The target is an Rrf2 family transcriptional regulator from an unclassified Sulfurovum, possibly just one domain of the protein.

Target sequence: MIINKTQIYAIRVLELLAQHKETPISAKTISQTLDIPYKYLTRVMTKLSLCQLIDSYRGKEGGFVIAKSPLEIQLQDIVDIFSNESPHQCICADGSMCGQNGKCILHDRWQNSKESIHQSFLNTTIGELST

The binder is an antibody Fv, starting from: VH: DVQLQESGPSLVKPSQTLSLTCSVTGDSSGIHIWSWIRKFPGNRLEYMGYVRRSGDTNYNPSLKSRISITRDTSKNQYYLDLNSVTTEDTATYYCANLAYGYWGQGTLVTVSA VL: DIVLTQSPATLSVTPGNSVSLSCRASQSIENDLHWYQQKSHESPRLLIKFATKLLSGIPSRFSGSGSGTDFTLSINSVETEDFGMYFCQQFEDEPFTFGGGTKLEIK

Predicted complex (target, then binder):
Amino acid sequence: MIINKTQIYAIRVLELLAQHKETPISAKTISQTLDIPYKYLTRVMTKLSLCQLIDSYRGKEGGFVIAKSPLEIQLQDIVDIFSNESPHQCICADGSMCGQNGKCILHDRWQNSKESIHQSFLNTTIGELST
Amino acid sequence: DVQLQESGPSLVKPSQTLSLTCSVTGDSSGIHIWSWIRKFPGNRLEYMGYVRRSGDTNYNPSLKSRISITRDTSKNQYYLDLNSVTTEDTATYYCANLAYGYWGQGTLVTVSA
Amino acid sequence: DIVLTQSPATLSVTPGNSVSLSCRASQSIENDLHWYQQKSHESPRLLIKFATKLLSGIPSRFSGSGSGTDFTLSINSVETEDFGMYFCQQFEDEPFTFGGGTKLEIK
């Protein structure tokens, strides 16, 4: 639920690339601009590329570009890519409060809270952040 | 919507090159990675490799020197060449985008003398 | 290569009952696991991505859980249209790999 460090790095990378549109930016430049350790950045960017949110170009003038409209990339998408949390996971870590039908008694209230956060926050797009 | 269609020969002789085409129609503007996957008799699936819109490739090491995946972005087509085939290459071949779950219908290729 | 082991190989069930299908990875793959359904003479259909994210249009009786090495696909109240093969697929590390599949069949 809380936005973790990897997700913050991914959001900042996507925001930066959205501001530069189709102009490629090298991983070294991104690392320096955002103050993200290079090895960690390349791992984050590899997963973003496999999920087709960014693309890469080879060569001296190569680098990375945003690959999907920034207005189509929600924060929820980035949370999902870099999250270990199940949207249907029982909030009770050991399952001890999973009540009738395999749900803990807090499950429905927790699901409603997550939906509220989505509607108020996680539906924000990268395009909205980069303006 | 995006539609994928594999085409090519259904029968290939041992030692020849298997060549397949993936034709893509519909709005593919947000899709940058095109994969080839095959399903052997007995329902085993194998990732073969992909090509990016840029032309960069990734290949399964098990196929290393035998595989080539290329593209023609002006025709919106993606190609698989698998060299020196044997009867063990008999499979249903799919082109796909694994990130969004788009798959072609598949084409059965039999390698037989 | 990351090996995905699915169990059981075949699961016989009466419609209306619930089932769970297991996928175990040979090393941690975090949440980088997809679940597919494949019926006879059809292409694989993506059900769940990132271990737990149900795709739009997939019935809510399907759910995914797990992270790291142990993953589960659950089908609450199996319907006759659910019979077929189920595969897990990882994309944590190249080459991407698939599990051997679980056949869900009518009892």

The site spans two stretches of the target. One runs from helical K47, L50 and C51 through Q52 in a loop to D55 on a strand and R58 beyond it. The other runs from helical D80 and I81 into the loop S83 to H88. Binder residues carry the label VH or VL, and unlabelled residues are the target's. Numbering is sequential along each chain, not a standard antibody scheme.

All structures and binding effects here are computed rather than measured. Each design is made from, and compared with, the best so far, called the parent.

The first design is VH G30->N/R52->I. VH G30 only grazes Q52, while VH R52, in CDR-H2, hydrogen-bonds to S49 and forms a salt bridge with D55. Predicted affinity declines from the parent, and the model cannot place the binder reliably. Isoleucine can make neither of arginine's polar contacts, a plausible cause, though the two replacements cannot be separated.

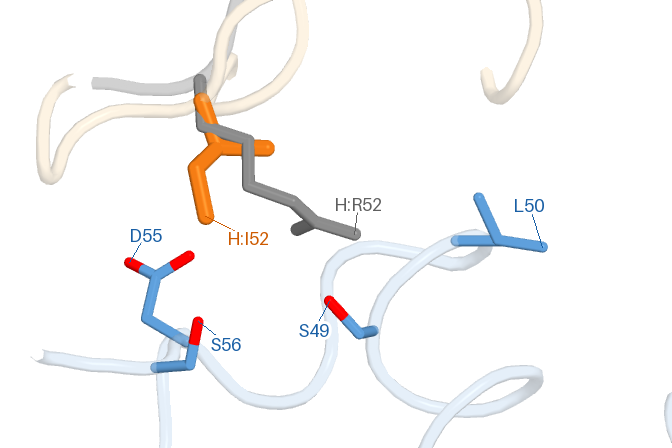
VH R52->I near S49, L50, D55 and S56, with the old side chain gray, the new one orange and the target's residues blue. Dashes in these pictures mark polar contacts in a single prediction; the text goes by what most predictions agree on, which may be fewer bonds.

Next comes VH I31->L, at a CDR-H1 position that just brushes Q52. The prediction is better binding, and this becomes the parent. Leucine hardly touches the target either, but VH H32 trades its contacts with A67 for packing on Q52 and a hydrogen bond to the I54 backbone, and VH Y100 gains a hydrogen bond to the C51 backbone. The benefit seems indirect, coming from how the neighbouring loops settle.

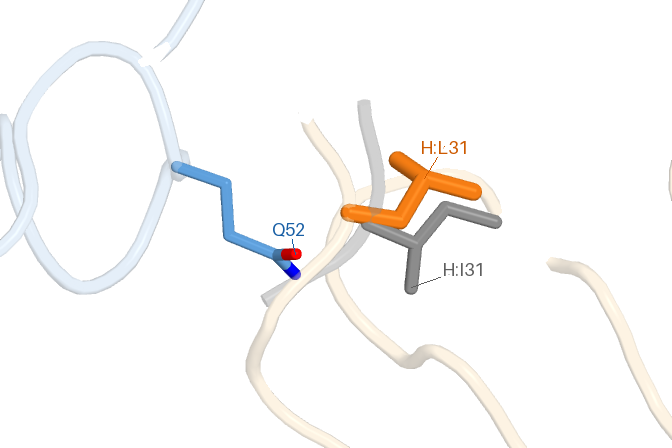
VH I31->L beside Q52.

In VH H32->F/VL L55->V, the histidine lies against Q52 and D55 and hydrogen-bonds to the I54 backbone; VL L55 has no lasting contact. Think of the pair as a predicted upgrade, and it is carried forward. Phenylalanine keeps the main-chain bond to Q52, gives up the bond to I54 and packs across Q52, D55 and A67. A nonpolar ring may suit that surface, although VL V55, still off the interface, could contribute.

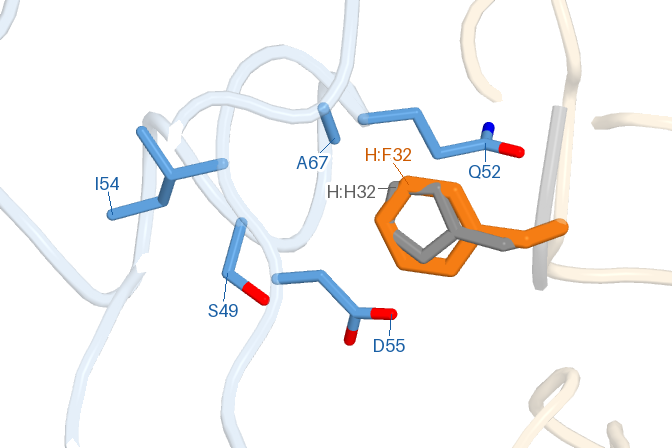
VH H32->F among Q52, I54, D55 and A67.

VH F32->H/VL K53->R/E92->H alters that same ring, a CDR-L2 lysine paired with D80, and a glutamate with no stable contact. The modelled binder is neither appreciably tighter nor looser, so the parent stays. VH H32 regains I54 and leaves A67, while VL R53 keeps the salt bridge and also reaches S83, E85 and P87. Either the effects cancel or each is small.

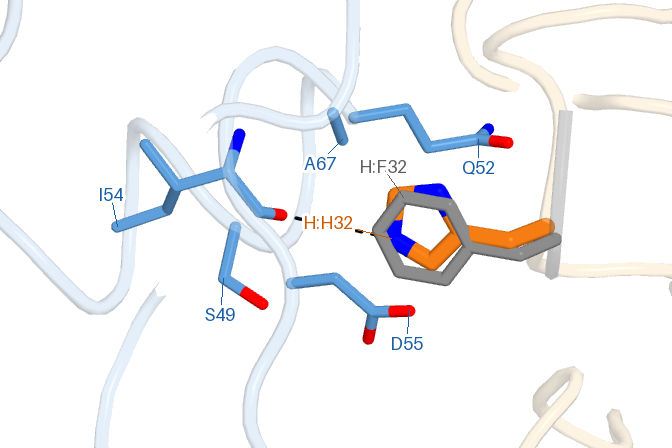
VH F32->H among Q52, I54, D55 and A67.

VH Y100->F removes the hydroxyl from the CDR-H3 tyrosine that hydrogen-bonds to the C51 backbone. In predicted binding, this is a large step backward, and no dependable pose emerges. The hydroxyl may help seat the loop in this particular parent.

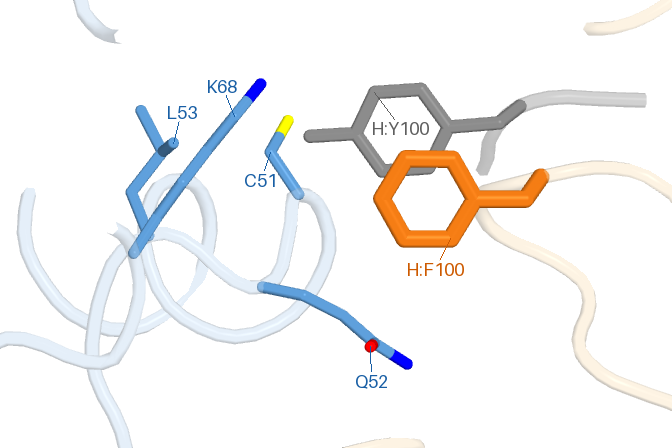
VH Y100->F near C51, Q52, L53 and K68.

Now take VL T52->I/P95->R. The threonine, in CDR-L2, rests on P87, and the proline, in CDR-L3, makes no regular contact. Computed affinity improves, and both replacements are kept. VL I52 spreads over E85, S86 and P87, and VL E94 now packs on L50, while VL R95 finds no partner. A larger nonpolar side chain plausibly covers the target's loop better.

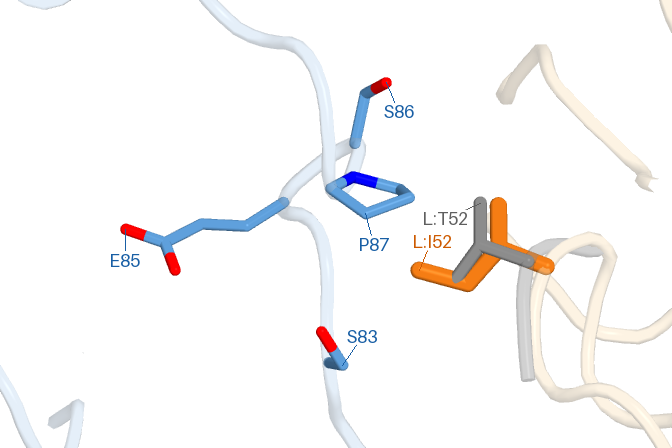
VL T52->I against S83, E85, S86 and P87.

VH R53->L/VL F96->M replaces an arginine salt-bridged to D55 and a ring packed on L50. In short, binding is expected to be far worse. VH L53 leaves the target, VL M96 scarcely reaches L50, and VH Y100 loses its bond to C51. The missing charge pair, the thinner hydrophobic contact or both may be responsible.

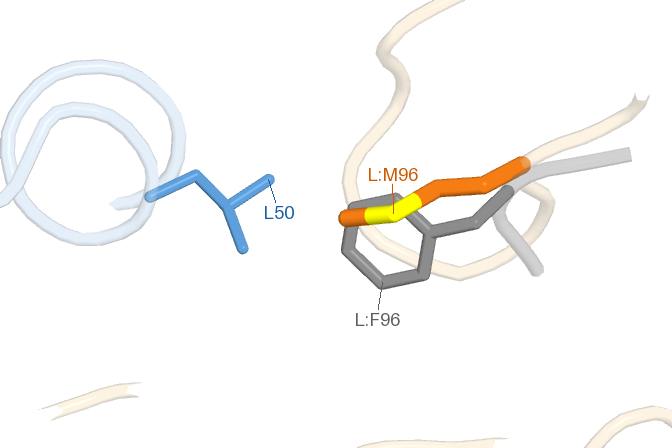
VL F96->M beside L50.

In VH F32->Y/Y50->D, the phenylalanine covers Q52, D55 and A67, and the tyrosine lightly touches L50. Consider this a large predicted downgrade. VH Y32 retains only D55, VH D50 makes no lasting contact, and the main-chain bonds from VH positions 32 and 33 to Q52 both vanish. The added hydroxyl may displace CDR-H1, or a charge in place of a ring may unsettle the region near L50.

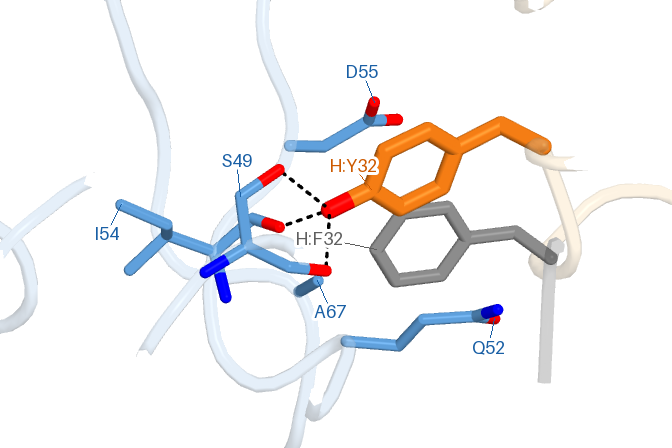
VH F32->Y among Q52, I54, D55 and A67.

VL N31->T/F91->H changes a CDR-L1 asparagine that hydrogen-bonds to K47 and the backbones of I81 and S83, plus a ring that skims K47 and L50. The result is predicted to bind more loosely than the parent. VL T31 keeps only the S83 bond and VL H91 skims only L50, though VL E30 picks up a salt bridge with K47. Threonine probably cannot bridge the two target stretches as an amide can.

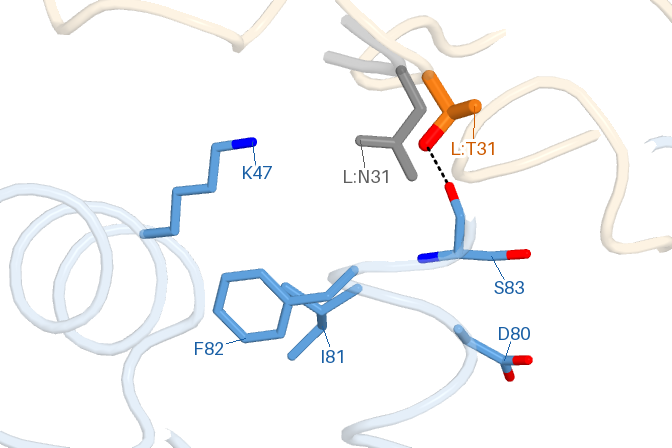
VL N31->T near K47, D80, I81 and S83.

VH Y100->M again replaces the tyrosine bonded to the C51 backbone. Modelled binding takes a step back. Methionine has no persistent contact, suggesting that a flexible chain fills this place less well than a ring.

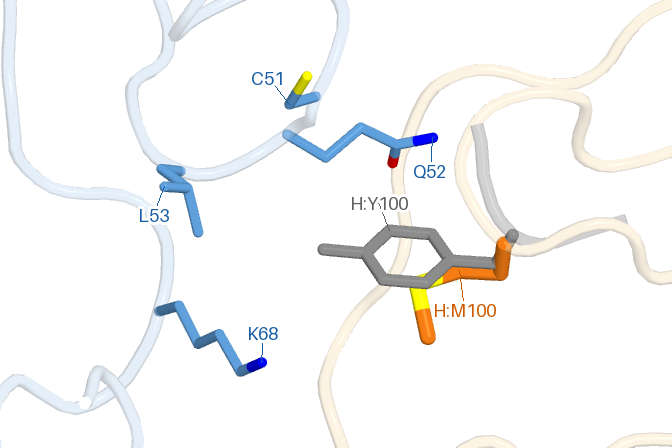
VH Y100->M near C51, Q52, L53 and K68.

VH D56->K reverses the charge of a CDR-H2 residue that forms a salt bridge with R58. Predicted affinity stays about level, and the parent is retained. The lysine makes no steady contact, so that bridge apparently adds little, as is common for solvent-exposed charge pairs.

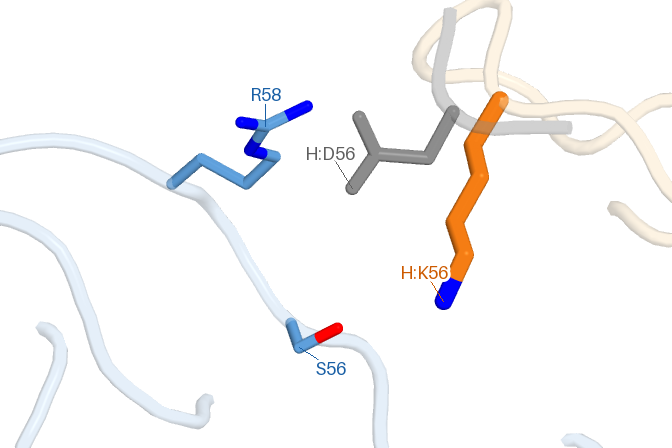
VH D56->K near S56 and R58.

VH Y100->F/VL E30->D/E92->H combines removal of the hydroxyl at C51 with replacements at two VL positions that lack stable contacts. Binding is predicted to be better, making this the parent. VH F100 packs on Q52, while VL D30 and H92 stay off the target. The contacts do not explain the contrast with VH Y100->F alone. Both the parent and the accompanying replacements differ, so the tyrosine's value appears to depend on context.

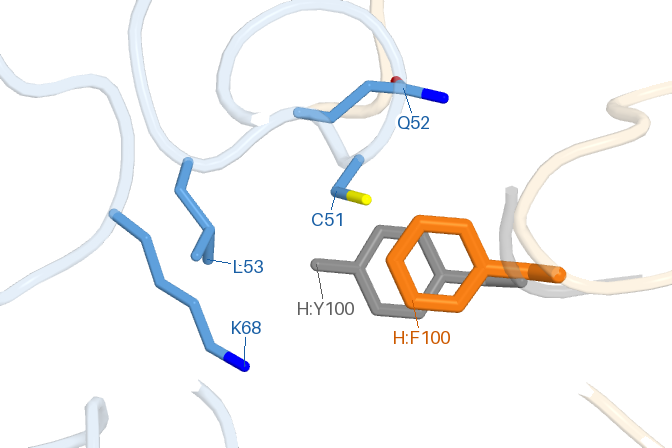
VH Y100->F, in the three-replacement design, near C51, Q52, L53 and K68.

VL I52->T restores the starting residue where isoleucine packs on S86 and P87. This counts as a predicted downgrade. Threonine touches only P87. Because the replacement stands alone, it supports the idea that isoleucine's broader packing contributed to the earlier gain.

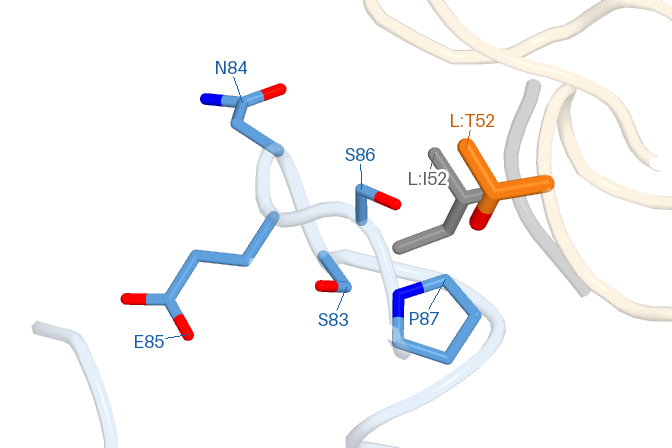
VL I52->T against S83 to P87.

VL F50->R/I52->Q replaces that isoleucine along with a ring that contacts K47, C51, D80 and I81. The model makes this a much looser binder. VL R50 touches only I81, and VL Q52 leaves P87, though it hydrogen-bonds to the backbones of N84 and S86. Those bonds presumably cannot repay the lost packing, and arginine may be repelled by K47.

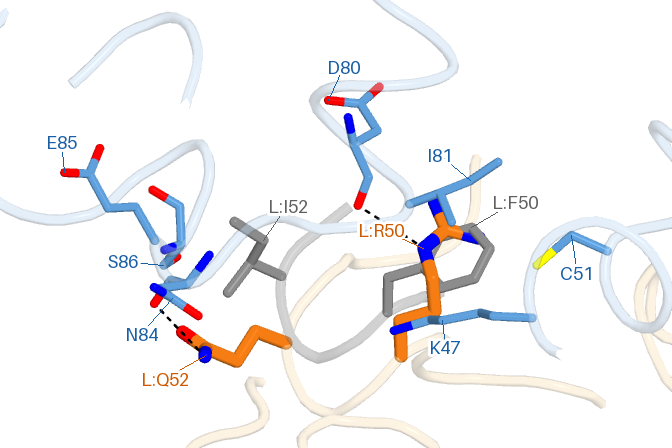
VL F50->R/I52->Q near K47, C51, D80, I81, N84 and S86.

In VL D32->E/F91->T, both old residues pack on K47, and the aspartate also forms a salt bridge with it. Computed binding falls far below the parent's. VL E32 preserves the bridge, but VL T91 leaves K47 and VL F50 loses its packing on D80. Removing the ring or lengthening the acid may disturb the fit around the lysine.

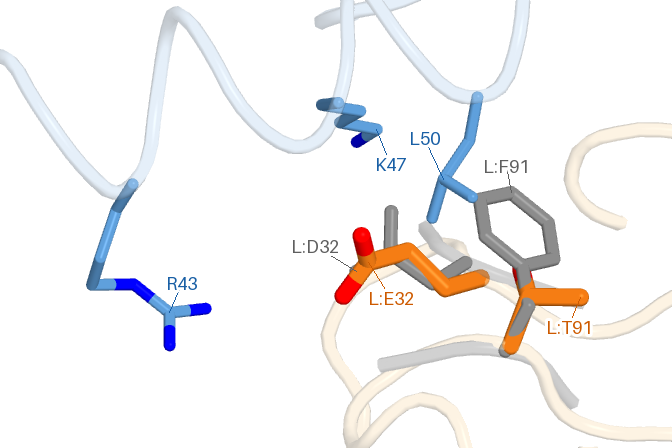
VL D32->E/F91->T near R43, K47 and L50.

The best design overall is therefore the one made by VH Y100->F/VL E30->D/E92->H. It also inherits VH I31->L/H32->F and VL T52->I/L55->V/P95->R. Its interface is modelled with confidence, and it is predicted to bind far better than the start.

Final sequence: VH: DVQLQESGPSLVKPSQTLSLTCSVTGDSSGLFIWSWIRKFPGNRLEYMGYVRRSGDTNYNPSLKSRISITRDTSKNQYYLDLNSVTTEDTATYYCANLAFGYWGQGTLVTVSA VL: DIVLTQSPATLSVTPGNSVSLSCRASQSIDNDLHWYQQKSHESPRLLIKFAIKLVSGIPSRFSGSGSGTDFTLSINSVETEDFGMYFCQQFHDERFTFGGGTKLEIK

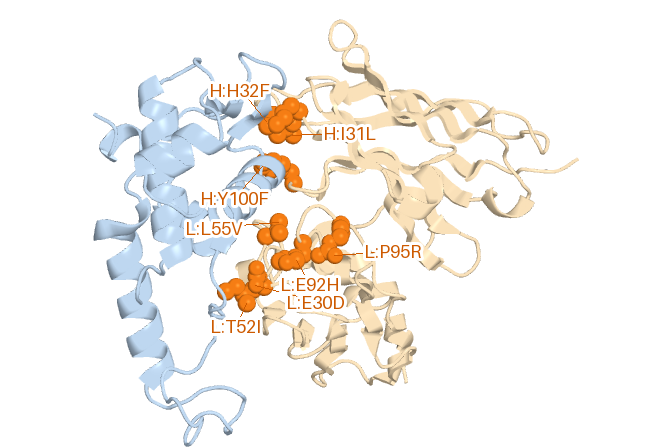
The final complex, with the target pale blue, the binder pale orange and side chains that differ from the start as orange spheres.

What does this target want? Around Q52 and D55, the predictions favor main-chain hydrogen bonds from VH positions 32 and 33, rings at VH F32 and F100, and the positive charge of VH R52. Around K47, L50 and I81, they favor an amide at VL N31, a short acid at VL D32, and aromatic packing from VL F50, F91 and F96. The S86 and P87 loop suits nonpolar VL I52, and D80 accepts lysine or arginine at VL position 53. The salt bridge to R58 seems dispensable.

The predictions argue against trading interface rings for small, flexible or charged side chains, removing the VH arginines near D55, and putting polar residues at VL position 52. Most of these preferences come from grouped replacements, so they are less certain than the cases for VH L31, VL I52 and avoiding VH M100, each tested alone.